# Shaping a nanobody to an ACT domain surface

A surface that mixes acidic, basic and nonpolar side chains poses a chemical problem: a binder must cover the greasy parts while repaying the polar groups for the water it displaces. The target here, an ACT domain-containing protein from a Gemmatimonadota bacterium, presents such a mixture across its β-strands and neighbouring loops. Every structure and binding outcome below is a computational prediction, not a measurement.

Target sequence: MIARYRLSALMENSSALLLRFFACLVRHRIEILGIACTNPAGSPVYEMELSVRADADHVRRAVKQIGAFVGVVEIDYRMEEDDAPQVPSSRGGS

Starting nanobody (VHH): QVQLQESGGGLVQAGGSLRLSCAASGSTFSINNMGWYRQAPGKQRELLASIRWSGRTSYADSVKDRFTISRDNAKNTVYLQINSLKPEDTAVYYCNSIEYLSSRSRIDYWGQGTQVTVSS

This is the structural model for those sequences.
């Protein structure tokens, strides 16, 4: 089933790692909708956030492979809730 | 360097609630993983709740229906809402912060703790 996901990664600043990261997404047929990359002051690691559209199994496999890359501290993903109505309890929790 | 200061503990009756706060110093709060632990006398320190830099939360089974962790990156603060308190929740509550220096190196920081005492 194809859905939207948010991928969140902490990774070292390396051009080679960045190329492997995106090559892995392409290989798993993950459509990138948006990219944000930030580096908090004083930190030797990047925060990478992506909005993607993909099959659930493809995201799961890609995240597992990327998590094993040298230089990736952590990677995580969650399904995005888009235009669907929000349940009240989820608004009170963050 | 990260310094952590817990607050919000105290004496409360069973069934009551408290909101614990942990104020953190440093510039990397938004990418640090944060957690709450507790330690009762004679027992080992136990992990209660964690919140990743990404916002994903995790809870120990013993508390997941009663405790809620949250973070406010603008205030460099992590919170633990503790509801429906029981005498067995009596403990010192500690805040923890994990700062990653690389994929192979991290620093764990700990606060000095805040006492929570639940009377029946």
């Amino acid at each position: 089933m194809i859905a939207r996901y948010r991928l969140s990664a902490l990774m070292e600043n390396s051009s080679a790692l960045l190329l492997r990261f995106f090559a892995c997404l392409v290989r798993h047929r993950i459509e990138i909708l948006g990219i944000a990359c930030t580096n908090p002051a004083g930190s030797p690691v990047y925060e990478m956030e992506l909005s993607v559209r993909a099959d659930a199994d493809h995201v799961r496999r890609a995240v597992k492979q990327i998590g094993a890359f040298v230089g990736v501290v952590e990677i995580d993903y969650r399904m995005e809730e888009d235009d669907a109505p929000q349940v009240p309890s989820s608004r009170g929790g963050s | 360097q990260v310094q952590l200061q817990e607050s919000g503990g105290g004496l409360v009756q069973a069934g009551g609630s408290l909101r614990l706060s942990c104020a953190a110093s440093g510039s990397t709060f938004s990418i640090n993983n944060m957690g709450w632990y507790r330690q009762a006398p004679g027992k080992q320190r136990e992990l209660l709740a964690s919140i990743r830099w990404s916002g994903r939360t995790s809870y120990a089974d013993s508390v997941k229906d009663r405790f809620t962790i949250s973070r406010d990156n603008a205030k460099n603060t992590v919170y633990l809402q503790i509801n429906s308190l029981k005498p067995e929740d009596t403990a010192v509550y500690y805040c923890n912060s994990i700062e990653y220096l690389s994929s192979r190196s991290r620093i764990d920081y700990w606060g000095q703790g805040t006492q929570v005492t639940v009377s029946s």

Numbering runs sequentially along each chain and follows no antibody scheme. Each candidate makes replacements in the nanobody and is compared with the template, the best design so far.

The starting model uses all three binding loops. In CDR1, I31 rests on the target's L10 and P40, and S27 bonds to the backbone of its A41. In CDR2, R52 and R56 form salt bridges with the target's E74 and D76, respectively. In CDR3, Y100 lies against the target's V73, and S103 hydrogen-bonds to its E12.

## Candidate 1: N33Y

N33Y is predicted to be helpful and becomes the template. The CDR1 asparagine only hydrogen-bonds to the target's E74. Tyrosine keeps that bond and adds packing against E74 and L10.

The nanobody also shifts, giving up the S27 and I31 contacts. Its N32 now bonds to the target's S43, and its R52 reaches the target's S8 and E47. The benefit may come from this new seating as much as from the ring.

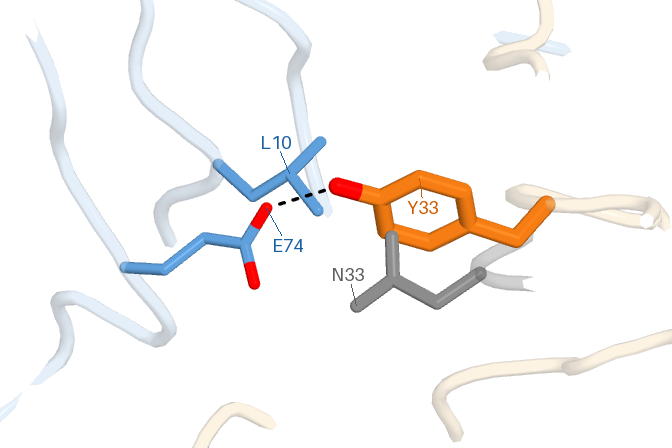
N33Y beside target L10 and E74, with the old side chain gray, the new one orange and target residues blue. Here and below, any dashes link polar atoms that lie close in one sampled model; some don't hold up in repeat predictions, and the text doesn't count them.

## Candidate 2: S30A + N32A + Y100R

The prediction for S30A + N32A + Y100R is very harmful, with no reliable binding pose. In the template, S30 and N32 meet the target's S43, while Y100 covers its V45 and V73. Alanine cannot make the hydrogen bond of N32, and arginine brings charge to a nonpolar patch. Either could contribute.

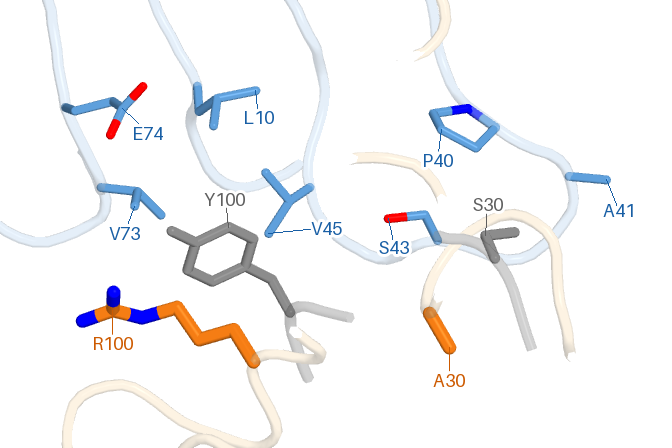
Y100R and S30A, laid onto the earlier pose, near target S43, V45 and V73.

## Candidate 3: N32Y + S102Y + S103A

Together, N32Y + S102Y + S103A are predicted to be severely harmful, and the model finds no convincing complex. Alanine removes the hydroxyl that S103 offers the target's E12. The tyrosines may also be too bulky where N32 bonds to the target's S43 and S102 only skims the surface.

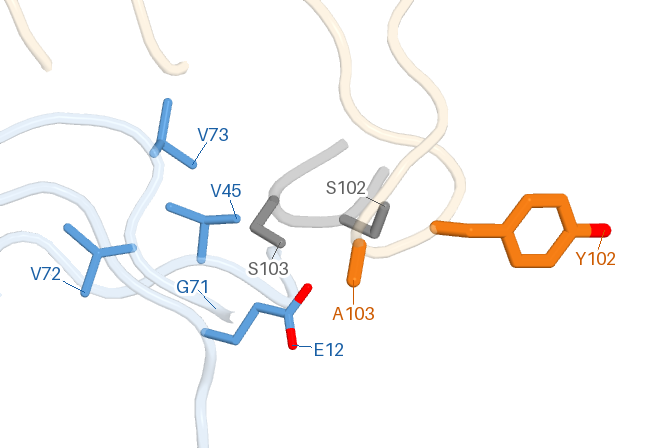
S103A and S102Y, superimposed on the earlier pose, near target E12, V45, G71 and V73.

## Candidate 4: R52E + S54A + L101K

R52E + S54A + L101K is expected to be very harmful, leaving the placement uncertain. R52 pairs with the target's E47 and E74, so glutamate would turn attraction into repulsion. Alanine also removes the S54 hydroxyl that bonds to the target's E47. L101 merely brushes the target's P44, making the CDR2 changes the likelier causes.

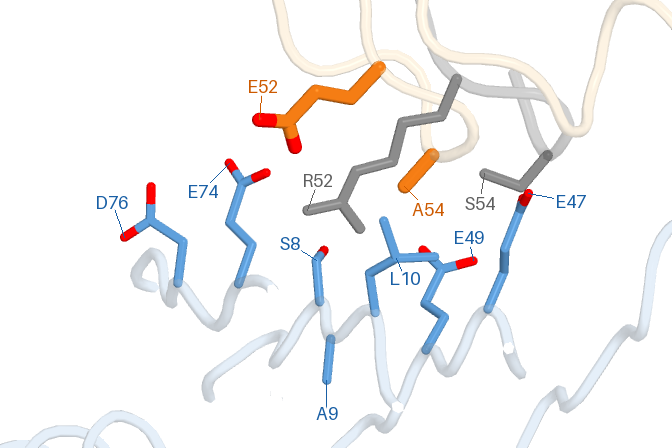
R52E and S54A among target S8, L10, E47, E49, E74 and D76.

## Candidate 5: R56W

R56W is predicted to be harmless, with no clear gain, so the template stands. Arginine forms a salt bridge with the target's D76 but sits near the like charge of its R78. Tryptophan gives up both and spreads over the target's R6, S8, D76, Y77 and R78.

Nearby, R52 loses its salt bridge to the target's E47, while S54 gains a bond to its E49. Gains and losses appear to cancel.

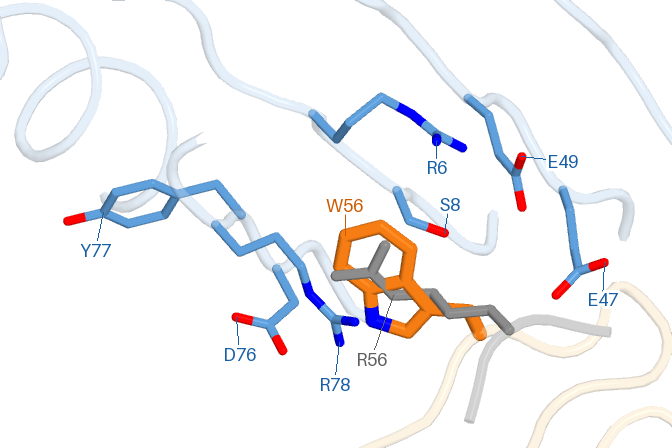
R56W against target R6, S8, D76, Y77 and R78.

## Candidate 6: N32D + Y33K + S103K

Modelling finds N32D + Y33K + S103K strongly harmful and yields no trustworthy pose. Three neutral residues, which bond to the target's S43, E74 and E12 respectively, become charged. Lysine beside glutamate looks attractive, but charges are costly to bury and need suitable geometry, which may be lacking here.

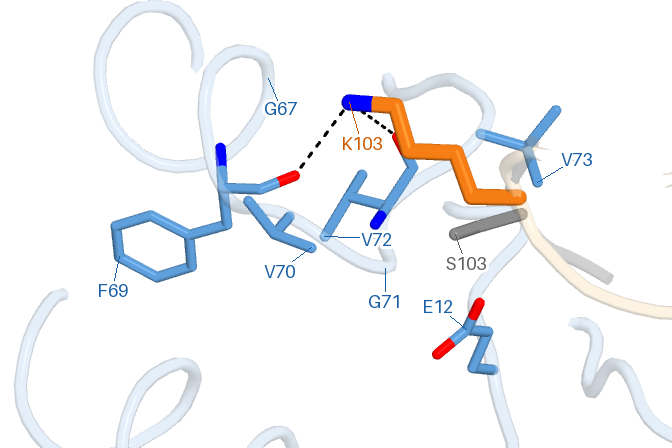
S103K near target E12, G71, V72 and V73.

## Candidate 7: S30W + R52K + R56W

The combination S30W + R52K + R56W is predicted to be helpful, and all three replacements carry forward. W30 packs on the target's loop at P40 and A41, where serine reached only S43. K52 keeps the salt bridge to the target's E74, swaps E47 for D76, and bonds to both backbone and side chain of S8. W56 again covers the neighbouring strands.

Since R56W alone changed little, the gain probably needs at least one of its companions. One possibility is that lysine takes over the pairing with the target's D76 that tryptophan cannot supply.

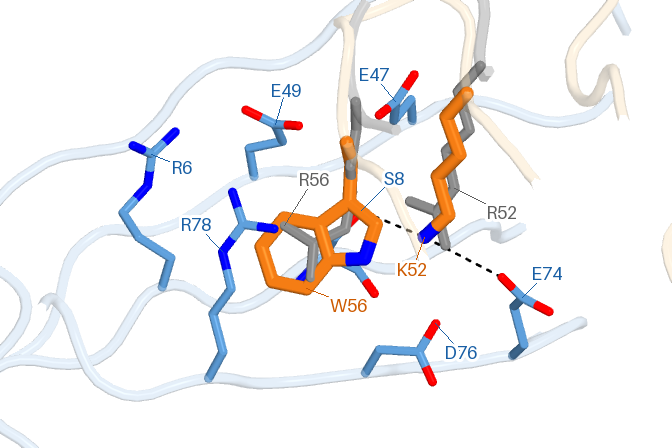
R56W and R52K beside target R6, S8, E74, D76 and R78.

## Candidate 8: W30S + Y33N + W56R

W30S + Y33N + W56R is predicted to be harmful and is set aside. Only K52 now differs from the start. The broad aromatic packing disappears, the pose shifts, and the original S27 and I31 contacts return. R56 recovers its salt bridge with the target's D76, but K52 loses its bonds to the target's S8. The lysine seems to depend on how its neighbours seat the binder.

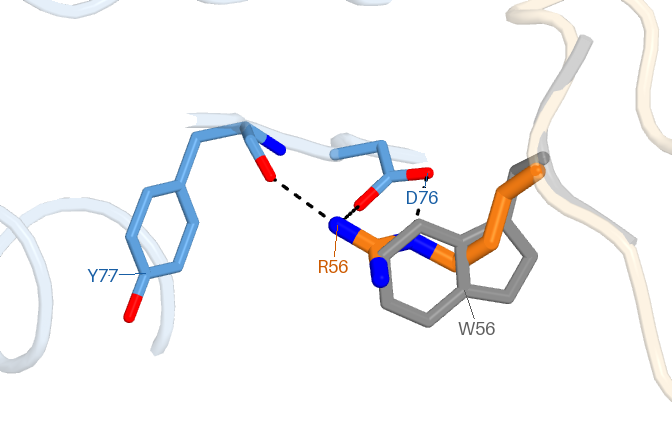
W56R near target D76 and Y77, with the old binder laid onto the new pose.

## Candidate 9: S58N

S58N comes out as harmless in the prediction and is not adopted. The CDR2 serine grazes the target's D76. Asparagine also reaches its R78, but apparently too lightly to matter.

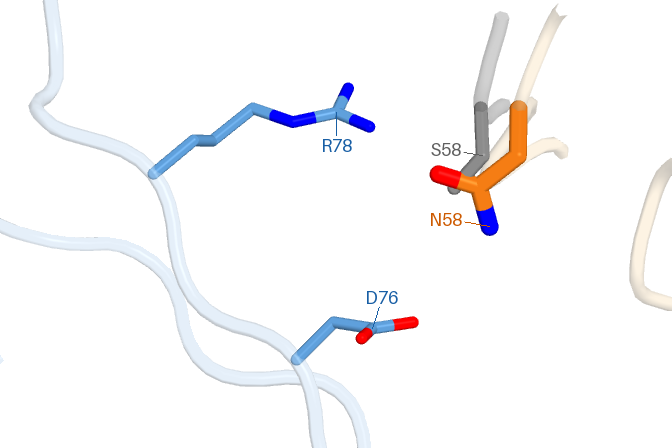
S58N next to target D76 and R78.

## Candidate 10: T28S

T28S is predicted to be neutral, leaving the template in place. Neither residue holds a steady contact with the target, so the lost methyl group probably goes unnoticed.

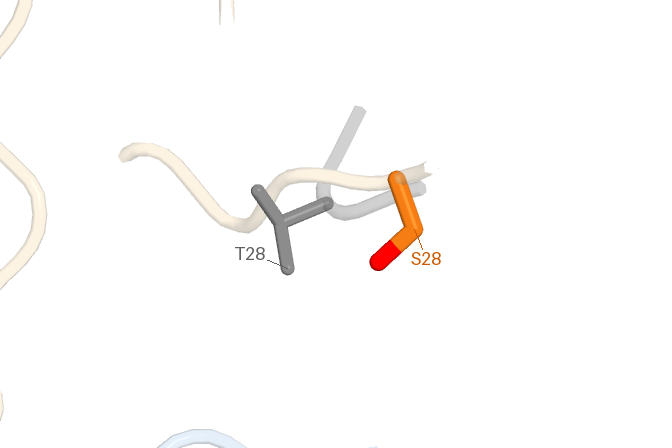
T28S, with no target residue close enough to draw.

## Candidate 11: S54R + Y100A + S103N

For S54R + Y100A + S103N, the predicted effect is very harmful, and no dependable pose emerges. S54 bonds to the target's E47 and E49, and S103 to its E12. Larger residues may not fit these short-range arrangements, even with a favorable charge. Alanine meanwhile removes the ring covering the target's L10, V45 and V73.

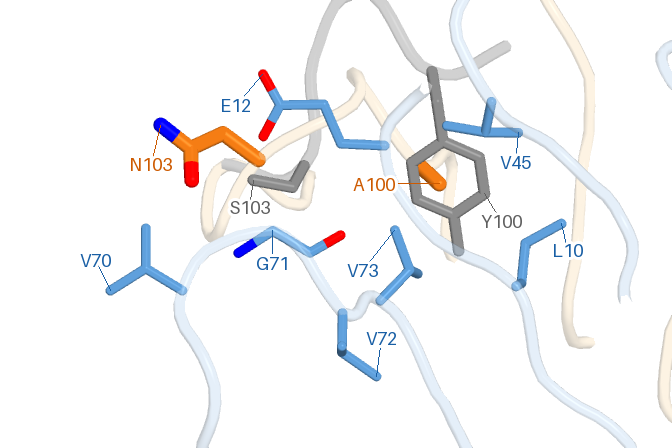
S103N and Y100A near target L10, E12, V45, G71 and V73.

## Candidate 12: W30T + W56L

W30T + W56L is predicted to be very harmful. T30 touches the target's S43 in place of P40 and A41. L56 makes only glancing contact with the strands that tryptophan covered, and K52 loses its bond to the backbone of the target's S8. Leucine offers neither a broad ring nor arginine's salt bridge, a plausible weakness, although the two replacements cannot be separated.

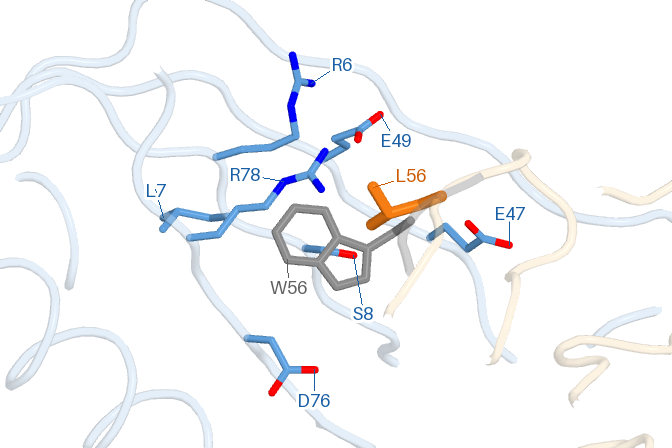
W56L near target R6, S8, E49, D76 and R78.

## Candidate 13: M34L + S58N + E99M

The model predicts M34L + S58N + E99M to be helpful, making this the template. Positions 34 and 99 have no steady target contact before or after, and N58 still only grazes the target's D76 and R78.

Elsewhere, W30 extends across the target's G42, S43 and P44, while N32 loses a bond to the backbone of its V45 and Y100 leaves its L10. Direct contacts at the replaced positions do not explain the gain. Altered loop support or the removal of a negative charge might.

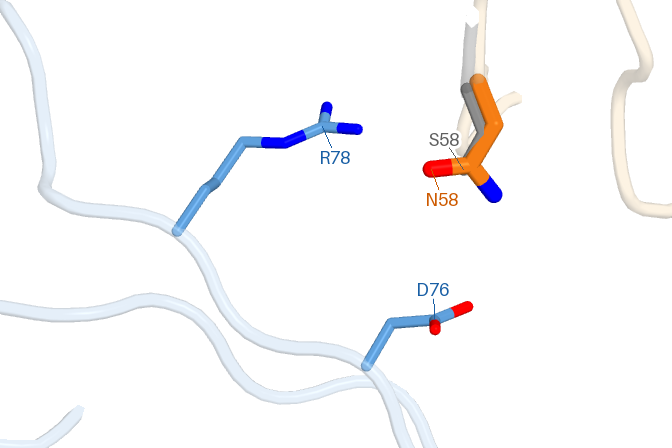
S58N alongside target D76 and R78.

## Candidate 14: Y100L

Y100L is expected to be harmless but brings no advantage, so tyrosine stays. Leucine packs on the same target residues, V45 and V73. This suggests that the patch needs nonpolar cover more than a ring or hydroxyl.

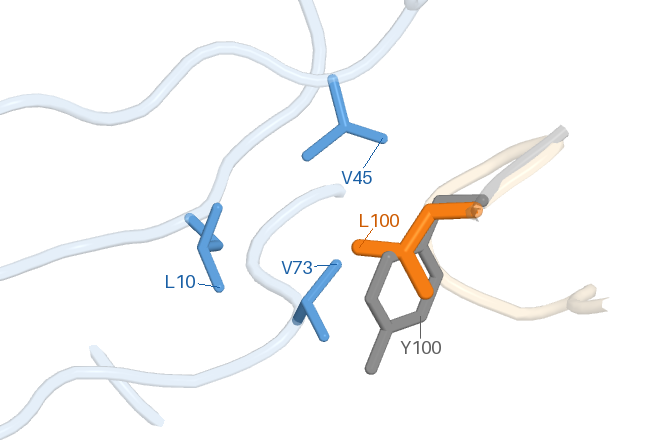
Y100L near target L10, V45 and V73.

## Candidate 15: T28S

On the present template, T28S is again predicted to be harmless and is not kept. The position still has no lasting contact with the target.

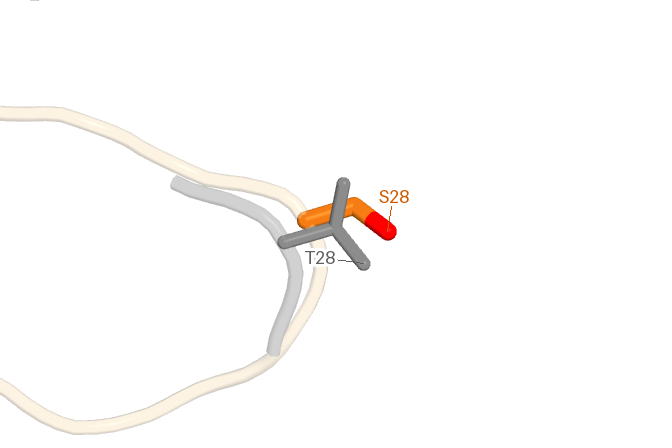
T28S, with no target residue within drawing range.

## Candidate 16: Y33V + T57N

Y33V + T57N is predicted to be helpful, and both replacements enter the template. Valine abandons the bond to the target's E74 and only lightly touches its L10. N57 keeps the backbone hydrogen bond that threonine made with the target's R78.

These contacts do not account for the improvement. They do show that a tyrosine that helped earlier can become dispensable once its surroundings change.

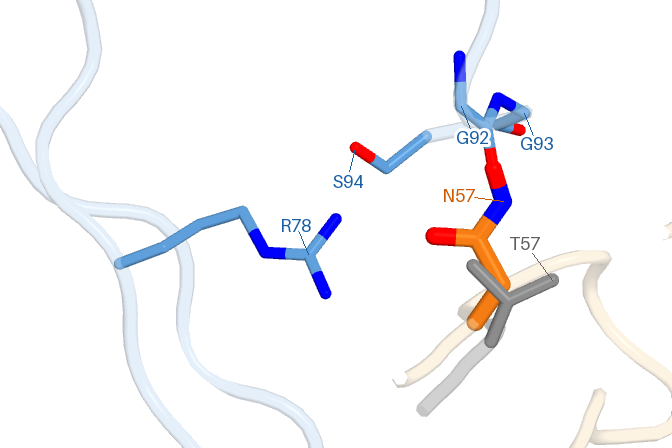
T57N near target R78, G93 and S94.

## Candidate 17: G55L + S103E

With G55L + S103E, the predicted effect is harmful, and the template is retained. E103 packs more widely and bonds to the backbone of the target's G71. However, it loses serine's side-chain bond to the target's E12 and puts a negative charge beside that acid. L55 loses glycine's faint contact with the target's G93 and S94, and may strain the CDR2 turn. Repulsion or strain could outweigh the added packing.

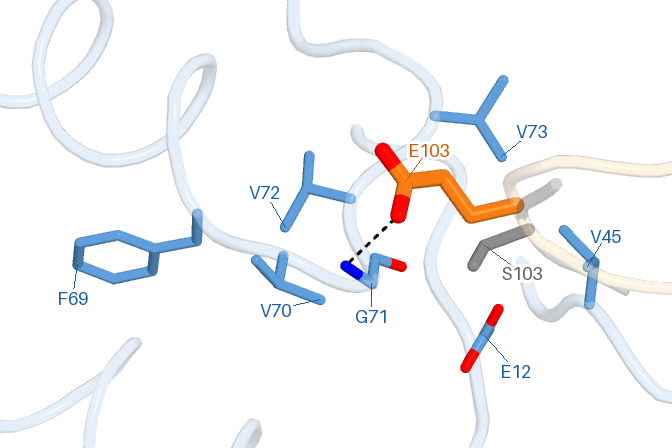
S103E beside target E12, G71, V72 and V73.

## Candidate 18: K52Y + W53V + S54N

K52Y + W53V + S54N is predicted to be harmful and is not carried forward. Y52 hydrogen-bonds to the target's E74 but loses lysine's salt bridges and its bonds to the target's S8. V53 trades contact with the target's N39 for T38 and E47, and N54 keeps the target's E47 but lets go of E49. W30 also slips off the target's P40. The weakened polar network is a likely cause.

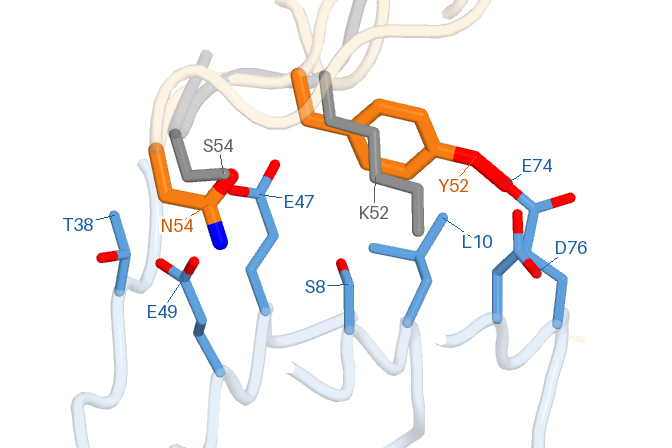
K52Y and S54N among target S8, E47, E49, E74 and D76.

## The resulting design

Candidate 16 is the best overall. It carries S30W + N33V + M34L + R52K + R56W + T57N + S58N + E99M, and is predicted to bind far better than the start, with a confidently modelled interface.

Final sequence: QVQLQESGGGLVQAGGSLRLSCAASGSTFWINVLGWYRQAPGKQRELLASIKWSGWNNYADSVKDRFTISRDNAKNTVYLQINSLKPEDTAVYYCNSIMYLSSRSRIDYWGQGTQVTVSS

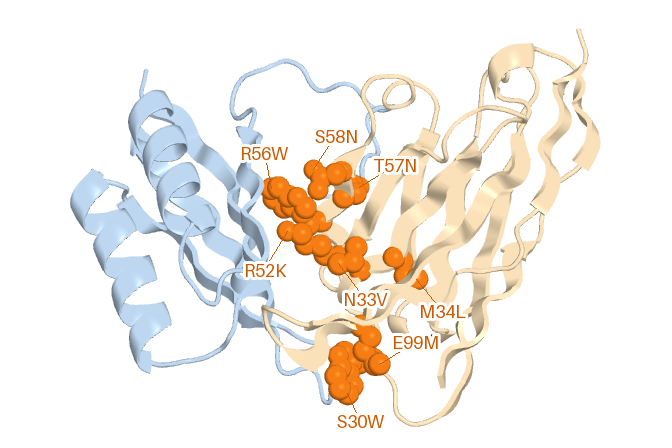
The final complex, with the target pale blue, the binder pale orange and side chains that differ from the start as orange spheres.

## What this target wants

The predictions favor a positive residue at binder position 52, flanked by broad aromatic surfaces. K52 pairs with the target's E74 and D76 and bonds to its S8. W30 and W53 cover the target's loop from N39 to P44, while W56 lies across the strands bearing R6, S8 and D76 to R78.

Small, neutral hydrogen-bonding residues complete the modelled interface: N32 to the target's S43, S54 to its E47 and E49, N58 to its D76, and S103 to its E12. The backbone of N57 holds the target's R78. Position 100 suits a sizeable hydrophobic side chain, tyrosine or leucine, over the target's V45 and V73. Position 33 accepts valine in the final setting, and position 28 is indifferent between threonine and serine.

The predictions disfavor acids at 52 or 103, loss of the positive charge at 52, shrinking both added tryptophans, and a charged or tiny residue at 100. They also favor leaving N32, S54 and S103 as they are. These cautions come from grouped replacements, so they identify risky combinations more firmly than individual causes.